The starting design was a 116-residue nanobody, modelled against a DUF2247 family protein from Saprospiraceae. It sat with its CDR3 loop against a largely hydrophobic patch on the target's helices, while part of its framework lay along the target's acidic C-terminal tail. Every structure here was computed, and every verdict on binding came from assessing those modelled interfaces, with nothing measured in the lab.

Target sequence: MEAWEIDFEWLRIRHFLKDLMDQEKLPDLNNVLLLIGIRELGQAKEEWTKEEKRDLMNVAVCTLLEMEGYYQFHALDEEGWPHFEQLKPFDIKGVKDQEEWLKHKVIHYFKAKVFEDEVSVE

Starting nanobody: EVQLVESGGGLVQAGGSLRLSCAASGSTSNIGKMGWYRQAPGKQRVVVASITRSGRTIYSNSVKGRFTISRDNAKNTVYLQMNSLKPEDTAVYYCWLLSRFLRSYWGQGTQVTVSS

The predicted pose of the binder on its target:
Amino acid sequence: MEAWEIDFEWLRIRHFLKDLMDQEKLPDLNNVLLLIGIRELGQAKEEWTKEEKRDLMNVAVCTLLEMEGYYQFHALDEEGWPHFEQLKPFDIKGVKDQEEWLKHKVIHYFKAKVFEDEVSVE
Amino acid sequence: EVQLVESGGGLVQAGGSLRLSCAASGSTSNIGKMGWYRQAPGKQRVVVASITRSGRTIYSNSVKGRFTISRDNAKNTVYLQMNSLKPEDTAVYYCWLLSRFLRSYWGQGTQVTVSS
Repeated sequence: MEAWEIDFEWLRIRHFLKDLMDQEKLPDLNNVLLLIGIRELGQAKEEWTKEEKRDLMNVAVCTLLEMEGYYQFHALDEEGWPHFEQLKPFDIKGVKDQEEWLKHKVIHYFKAKVFEDEVSVE
Repeated sequence: EVQLVESGGGLVQAGGSLRLSCAASGSTSNIGKMGWYRQAPGKQRVVVASITRSGRTIYSNSVKGRFTISRDNAKNTVYLQMNSLKPEDTAVYYCWLLSRFLRSYWGQGTQVTVSS
């Protein structure tokens, strides 16, 4: 995927989410990761603690890495939170442009898991 | 969990009208988009219309000008007014809901049959 295609699809996702959430501002990358984490957790709350938000964003990143074959879902804990096993070594700190890499994987996630749930548009 | 209950399908002559309704119940505080999809025999399920909580609508080209989607946020209900019906509108119509947490929910479907 070319850089201009990533920018286009990223902006498209941000507008989709802004409209879905009925908000005035486009969500940033951290907001989108948080939302992915909430989707994967499957629990709805009005408020999340700072620690819970950090854990949700970690769930999101593990989910994205699972799609790439680096992690695999292992089990839910007693509170219903997913835990992952590492299948292959991966160091996100070794990725040259971590934000761009994450945007690309988020785009893949939405196309594969969110937009597929909406069924194809004619 | 959200449950969707559809009503208003049936048999109608070409040129006629029908109004579909779909009420959401259960965990309704996080409803985002609502809409209608349809599946004709032997074809894939495709979007007919959708509407956001703020009222922004999208229609497929095949129904623009003939169908009108609306919603009542207080009742968590979406409506589809179908005018100038054609035999090619014959399909099972499914209510659809996308939560603010990106979870999709589907109704059981209601048959719409348009005779020539």

Residues are numbered sequentially along each chain, without an antibody numbering scheme. In CDR3, Leu102 nestled among the target's Leu17, Leu35, Arg39, Phe110 and Val114, and its backbone hydrogen-bonded to Arg39. Nearby, Leu98 rested against target Phe16 and Leu20, Arg100 against Met21, and Phe101 against Ile38 and Ala44. Lys33 in CDR1 also met target Leu20, and Arg56 in CDR2 formed a salt bridge with target Asp19. The nanobody's Tyr37, Val47 and Trp96 engaged the tail.

Each variant below carried mutations in the nanobody and was compared with the parent, meaning the best design up to that point.

Trp96→Lys, at the base of CDR3, was predicted to be tolerated, with no real change in binding. The tryptophan had leaned on target Glu118, whereas the lysine formed a salt bridge with neighboring Asp117. Elsewhere, the nanobody's Lys33 lost contact with target Leu20. A positive charge suits this acidic stretch, but the new ion pair apparently only made up for the lost packing, and the parent was kept.

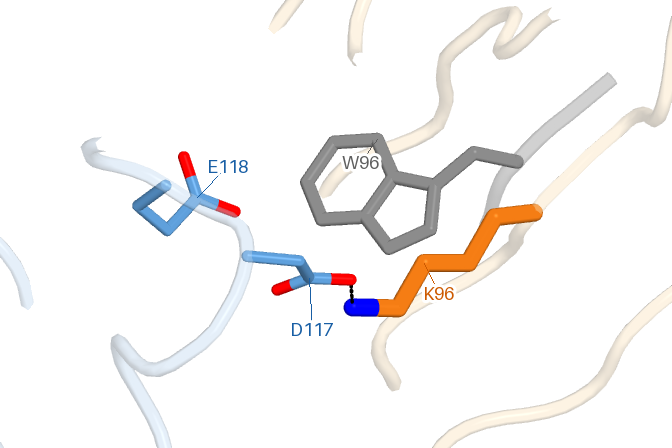
Trp96→Lys beside target Asp117 and Glu118, with the old side chain in gray, the new one in orange and the target's residues in blue. In every panel, a dashed line is a polar contact in that particular model; some don't hold up in repeat predictions, and the text doesn't count them.

Ser99→Ile in CDR3 was predicted to diminish binding sharply. The serine had only grazed target Leu20, and with isoleucine the model could no longer place the nanobody reliably. So slight a contact does not explain the loss, though a bulky, branched side chain may have disturbed the shape of the loop.

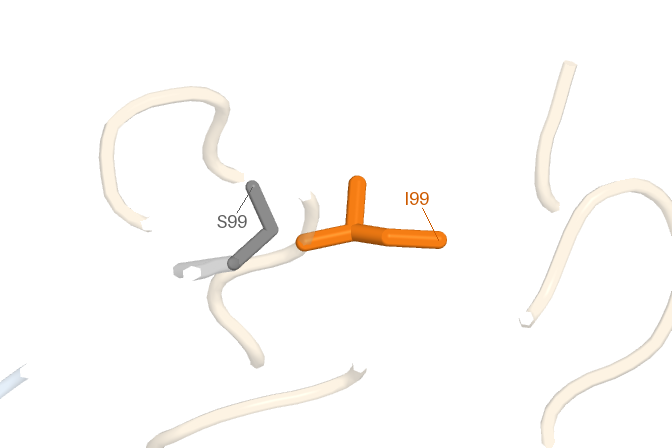
Ser99→Ile, with no target residue close enough to be drawn.

With Gly32→Trp + Arg56→Met + Ser99→Gly, predicted binding was far weaker, and no dependable pose emerged. In the parent, Gly32 and Ser99 both skimmed target Leu20, while Arg56 paired with Asp19. Methionine cannot make that salt bridge, tryptophan needs far more room than glycine, and a new glycine could loosen CDR3. Any of the three might have been responsible.

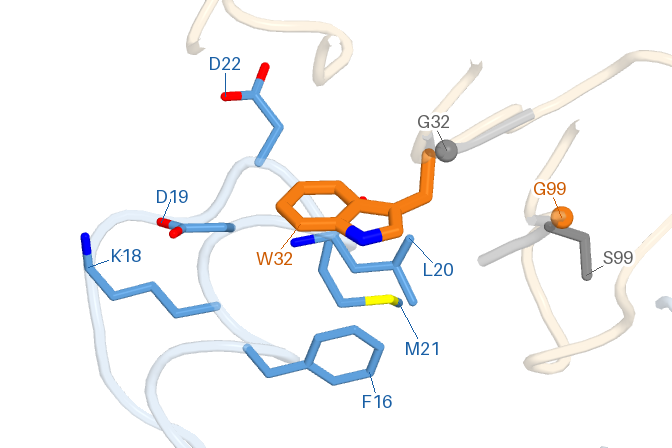
Gly32→Trp and Ser99→Gly laid onto the parent's pose, near target Phe16, Asp19, Leu20 and Met21.

Leu98→Gly in CDR3 was computed to be highly unfavorable. The leucine had covered target Phe16 and Leu20, and without it the complex had no well-defined arrangement. Glycine offers no side chain to bury against these greasy residues and makes the backbone more flexible, either of which could account for the result.

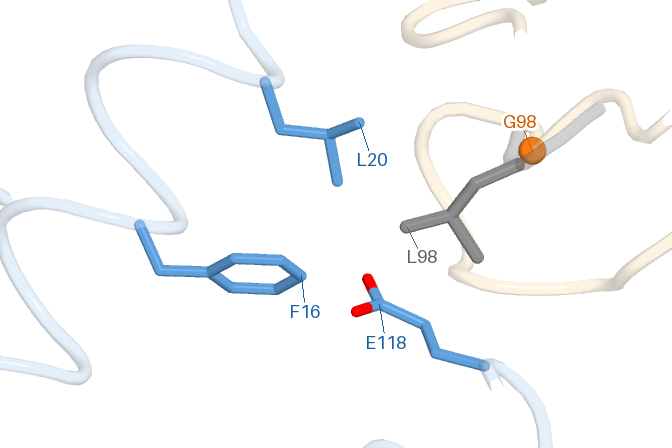
Leu98→Gly laid onto the parent's pose, with target Phe16, Leu20 and Glu118.

Ser54→Tyr + Arg100→Glu + Phe101→Tyr gave a predicted loss, and the nanobody's placement became uncertain. Ser54 in CDR2 had been at the fringe of target Asp22, Arg100 had lain along Met21, and Phe101 had met Ile38 and Ala44. Putting a negative charge near the target's Asp22 was a plausible liability, but its effect could not be separated from that of the two tyrosines.

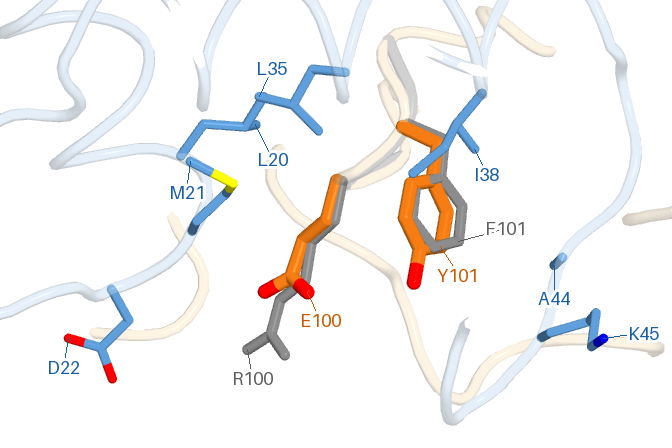
Arg100→Glu and Phe101→Tyr, near target Met21, Asp22, Ile38 and Ala44.

Gly32→Ile in CDR1 was predicted to be severely damaging. The glycine had made only a glancing contact with target Leu20, and the variant yielded no trustworthy pose. A hydrophobic neighbor was evidently not reason enough to add a hydrophobic side chain. The position may lack the space, or the loop may need a backbone shape that glycine adopts easily.

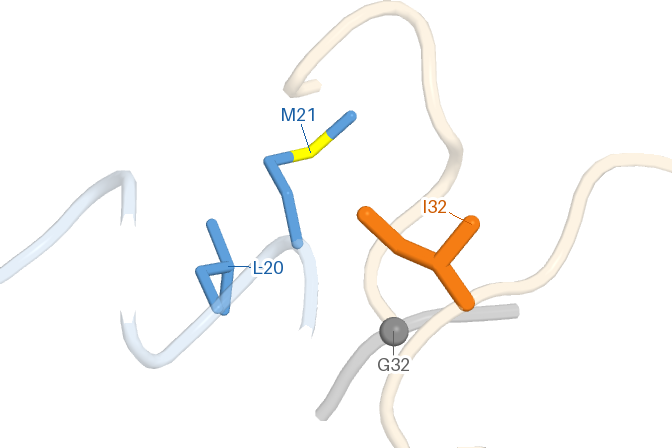
Gly32→Ile beside target Leu20 and Met21.

Predicted binding was weaker for Lys33→Asp + Phe101→Val + Ser104→Thr, which also failed to settle into a clear pose. Lys33 had lain against target Leu20, Phe101 against Ile38 and Ala44, and Ser104 just within reach of Asp117. Aspartate is a poor partner for leucine and valine has less reach than phenylalanine, but this variant could not show which mutation mattered.

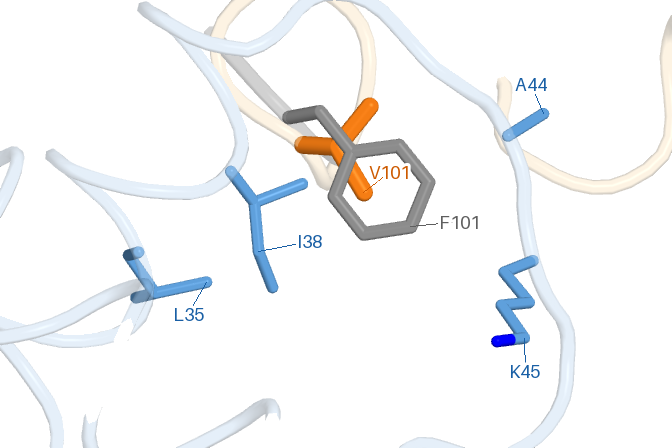
Phe101→Val near target Leu35, Ile38, Ala44 and Lys45.

Arg53→Lys + Leu98→Ile + Phe101→Asn was predicted to boost binding. In CDR2, Arg53 had made no consistent contact, and the lysine just reached target Asp22. Ile98 held on to target Phe16 but gave up Leu20, while Asn101 only brushed Ile38 and Arg39, in place of the phenylalanine's firmer contacts. Two interactions appeared elsewhere: the nanobody's Ser54 hydrogen-bonded to target Asp22, and its Trp106 settled against Asp117.

Since two of the mutated positions lost packing, the gain may have come from a small shift in how the whole nanobody sat. No single mutation could be credited, and all three were carried into the new parent.

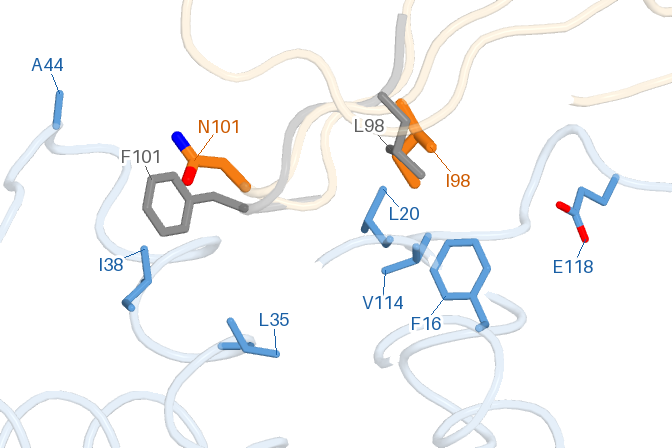
Leu98→Ile and Phe101→Asn, with target residues including Phe16, Leu20, Ile38 and Ala44.

Lys53→His left predicted binding essentially unchanged. Like the lysine, the histidine made only marginal contact with target Asp22. Trading a full positive charge for a mostly neutral ring mattered little, which suggests that this position contributed little directly. The parent kept Lys53.

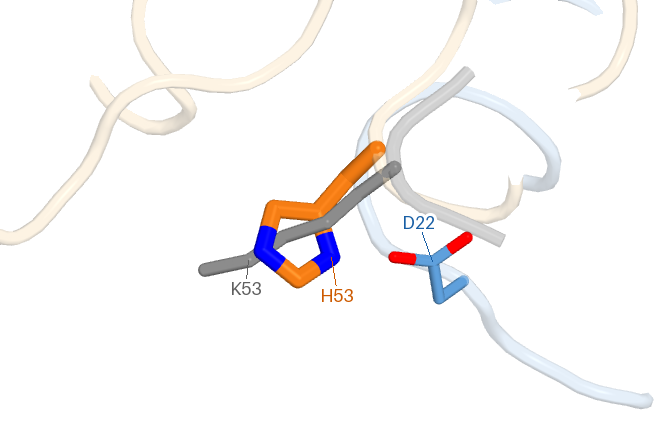
Lys53→His next to target Asp22.

Ser104→Thr in CDR3 produced a large predicted loss. In this parent the serine lightly touched target Val114, and with threonine no convincing complex was found. That contact offers little explanation, although threonine's extra methyl group could have crowded the site or altered the backbone's preferred shape. The same mutation had been in an earlier losing trio, and here it was enough by itself.

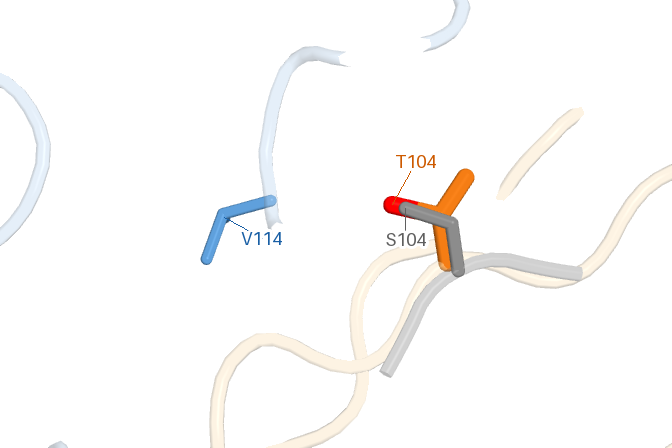
Ser104→Thr laid onto the parent's pose, beside target Val114.

Lys33→Leu + Arg100→Trp + Leu102→Tyr was computed to be strongly unfavorable, leaving the binding mode unresolved. Lys33 had contacted target Leu20. Arg100 in this parent lay against target Met21, hydrogen-bonded to the backbone of Leu20 and formed a salt bridge with Asp22, an ion pair that tryptophan cannot make. Leu102 had occupied the site formed by target Leu35, Arg39, Phe110 and Val114. With so much altered at once, the cause could not be assigned from this variant alone.

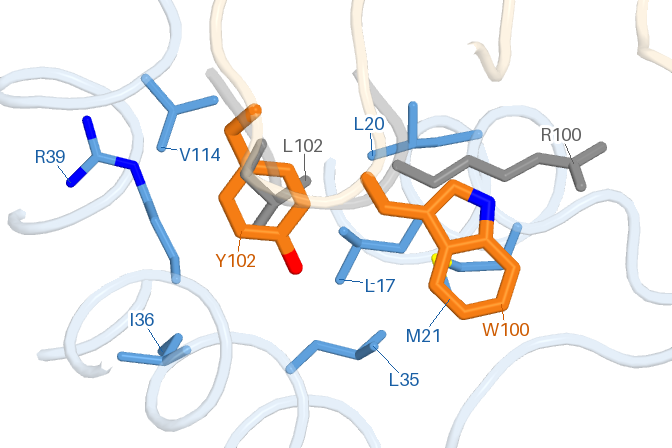
Arg100→Trp and Leu102→Tyr among target residues including Leu20, Met21, Leu35, Arg39 and Val114.

Leu102→Tyr on its own was predicted to diminish binding greatly. Where leucine had fitted into that site and made a backbone hydrogen bond to target Arg39, tyrosine gave no reliable pose. Its longer, rigid ring and polar hydroxyl probably suited the hydrophobic hollow poorly. This mutation could have sufficed to sink the preceding variant, which therefore said little about Leu33 or Trp100.

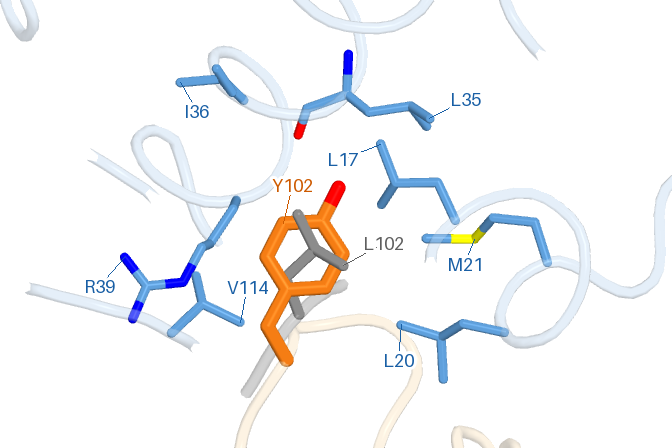
Leu102→Tyr among target residues including Leu17, Leu35, Arg39 and Val114.

For Gly32→Glu + Leu102→Gln + Arg103→Trp, predicted binding was much weaker, and the model could not settle on a placement. Gly32 had bordered target Leu20, and Arg103 had lain along target Arg39 and hydrogen-bonded to its backbone. Glutamine at 102 would bring a polar amide into the leucine's greasy site. Both 32 and 102 had already proved sensitive to single mutations, so the tryptophan was not necessarily at fault.

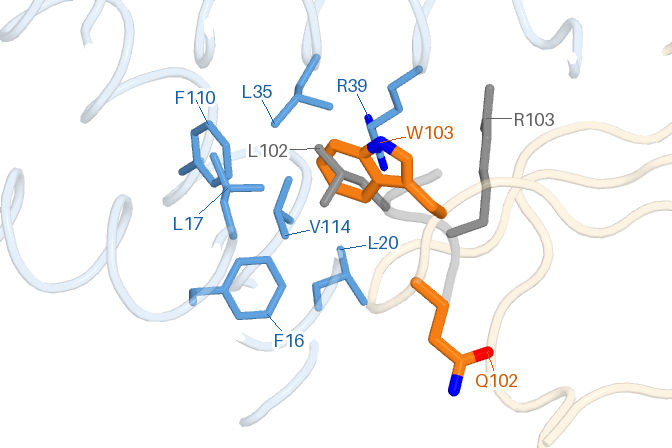
Leu102→Gln and Arg103→Trp, near target residues including Leu35, Arg39, Phe110 and Val114.

Arg103→Tyr was predicted to be tolerated, neither helping nor hurting appreciably. The tyrosine preserved both the packing against target Arg39 and the hydrogen bond to its backbone, and it removed the close approach of two positive charges. However, the nanobody's Leu102 lost contact with target Leu35. The two effects may have cancelled, and Arg103 stayed.

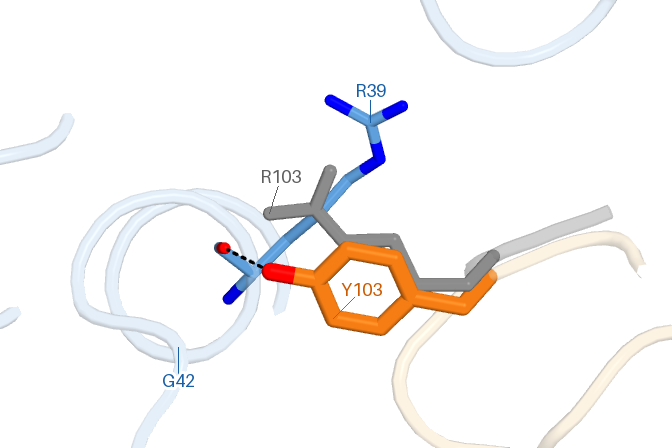
Arg103→Tyr with target Arg39 and Gly42.

Lys33→Ile in CDR1 was predicted to be advantageous. The lysine had contacted only target Leu20, whereas the isoleucine met Phe16, Asp19 and Leu20. The nanobody's Arg100 also gained packing against Leu20. A compact hydrocarbon side chain probably covered this mostly nonpolar helix face better than a flexible, charged one, and the variant became the parent.

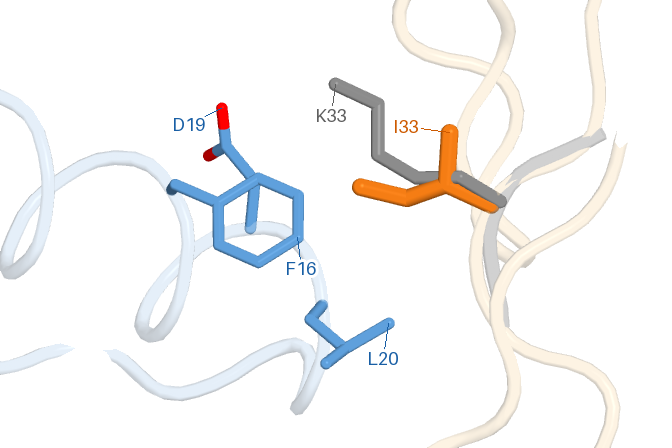
Lys33→Ile against target Phe16, Asp19 and Leu20.

With Asn101→Leu, predicted binding was stronger. The asparagine had only skirted target Ile38 and Arg39, while the leucine made a firm contact with Ala44 in the adjoining loop. In the framework, the nanobody's Val46 also came to rest against target Ser120. Leucine is close to asparagine in size but nonpolar, so it was likely a better match for the alanine's methyl group. This mutation was carried forward too.

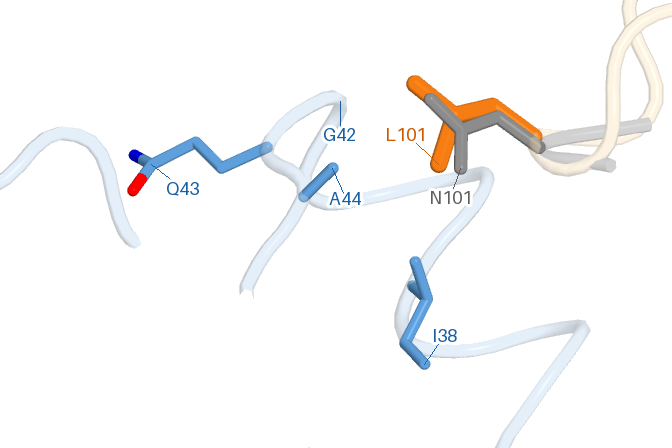
Asn101→Leu near target Ile38, Gly42, Gln43 and Ala44.

Arg56→Lys in CDR2 was computed to be neutral. The lysine kept the salt bridge to target Asp19 and added packing against it, but also came close to the like-charged target Lys18. Elsewhere, the salt bridge between the nanobody's Arg38 and target Glu122 disappeared. Either positive residue seemed able to serve Asp19, and Arg56 was retained.

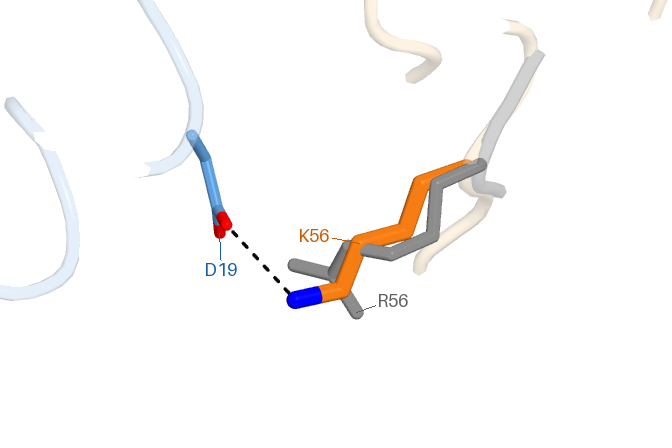
Arg56→Lys beside target Asp19.

The best design overall was thus the start with Lys33→Ile + Arg53→Lys + Leu98→Ile + Phe101→Leu. Its predicted binding was far stronger than the starting nanobody's, although the modelled interface carried only moderate confidence.

Final nanobody: EVQLVESGGGLVQAGGSLRLSCAASGSTSNIGIMGWYRQAPGKQRVVVASITKSGRTIYSNSVKGRFTISRDNAKNTVYLQMNSLKPEDTAVYYCWLISRLLRSYWGQGTQVTVSS

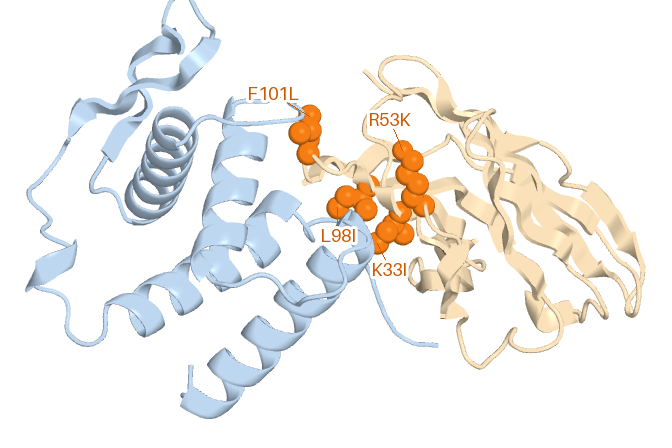
The final complex, with the target in pale blue, the nanobody in pale orange and the side chains that differ from the start as orange spheres.

For this target, the predictions favor a hydrophobic center built from medium-sized aliphatic side chains. On the nanobody, that means leucine at 102 for the site formed by target Leu35, Arg39, Phe110 and Val114, isoleucine at 33 over Phe16 and Leu20, isoleucine or leucine at 98 against Phe16, and leucine rather than asparagine at 101 beside Ala44.

Around that center, the favored models meet the target's acidic residues with positive or hydrogen-bonding partners: arginine or lysine at 56 for Asp19, Arg100 and Ser54 for Asp22, and framework Arg38 and Ser62 for Glu122, though most of these were never tested singly. There was some latitude at nanobody positions 53, 96 and 103, which accepted histidine, lysine and tyrosine respectively.

The predictions argue against stripping the side chain from position 98, putting tyrosine at 102, or replacing the nanobody's Gly32, Ser99 or Ser104 with larger, branched residues. Those three small residues hardly touched the target, yet enlarging any one of them brought a large predicted loss.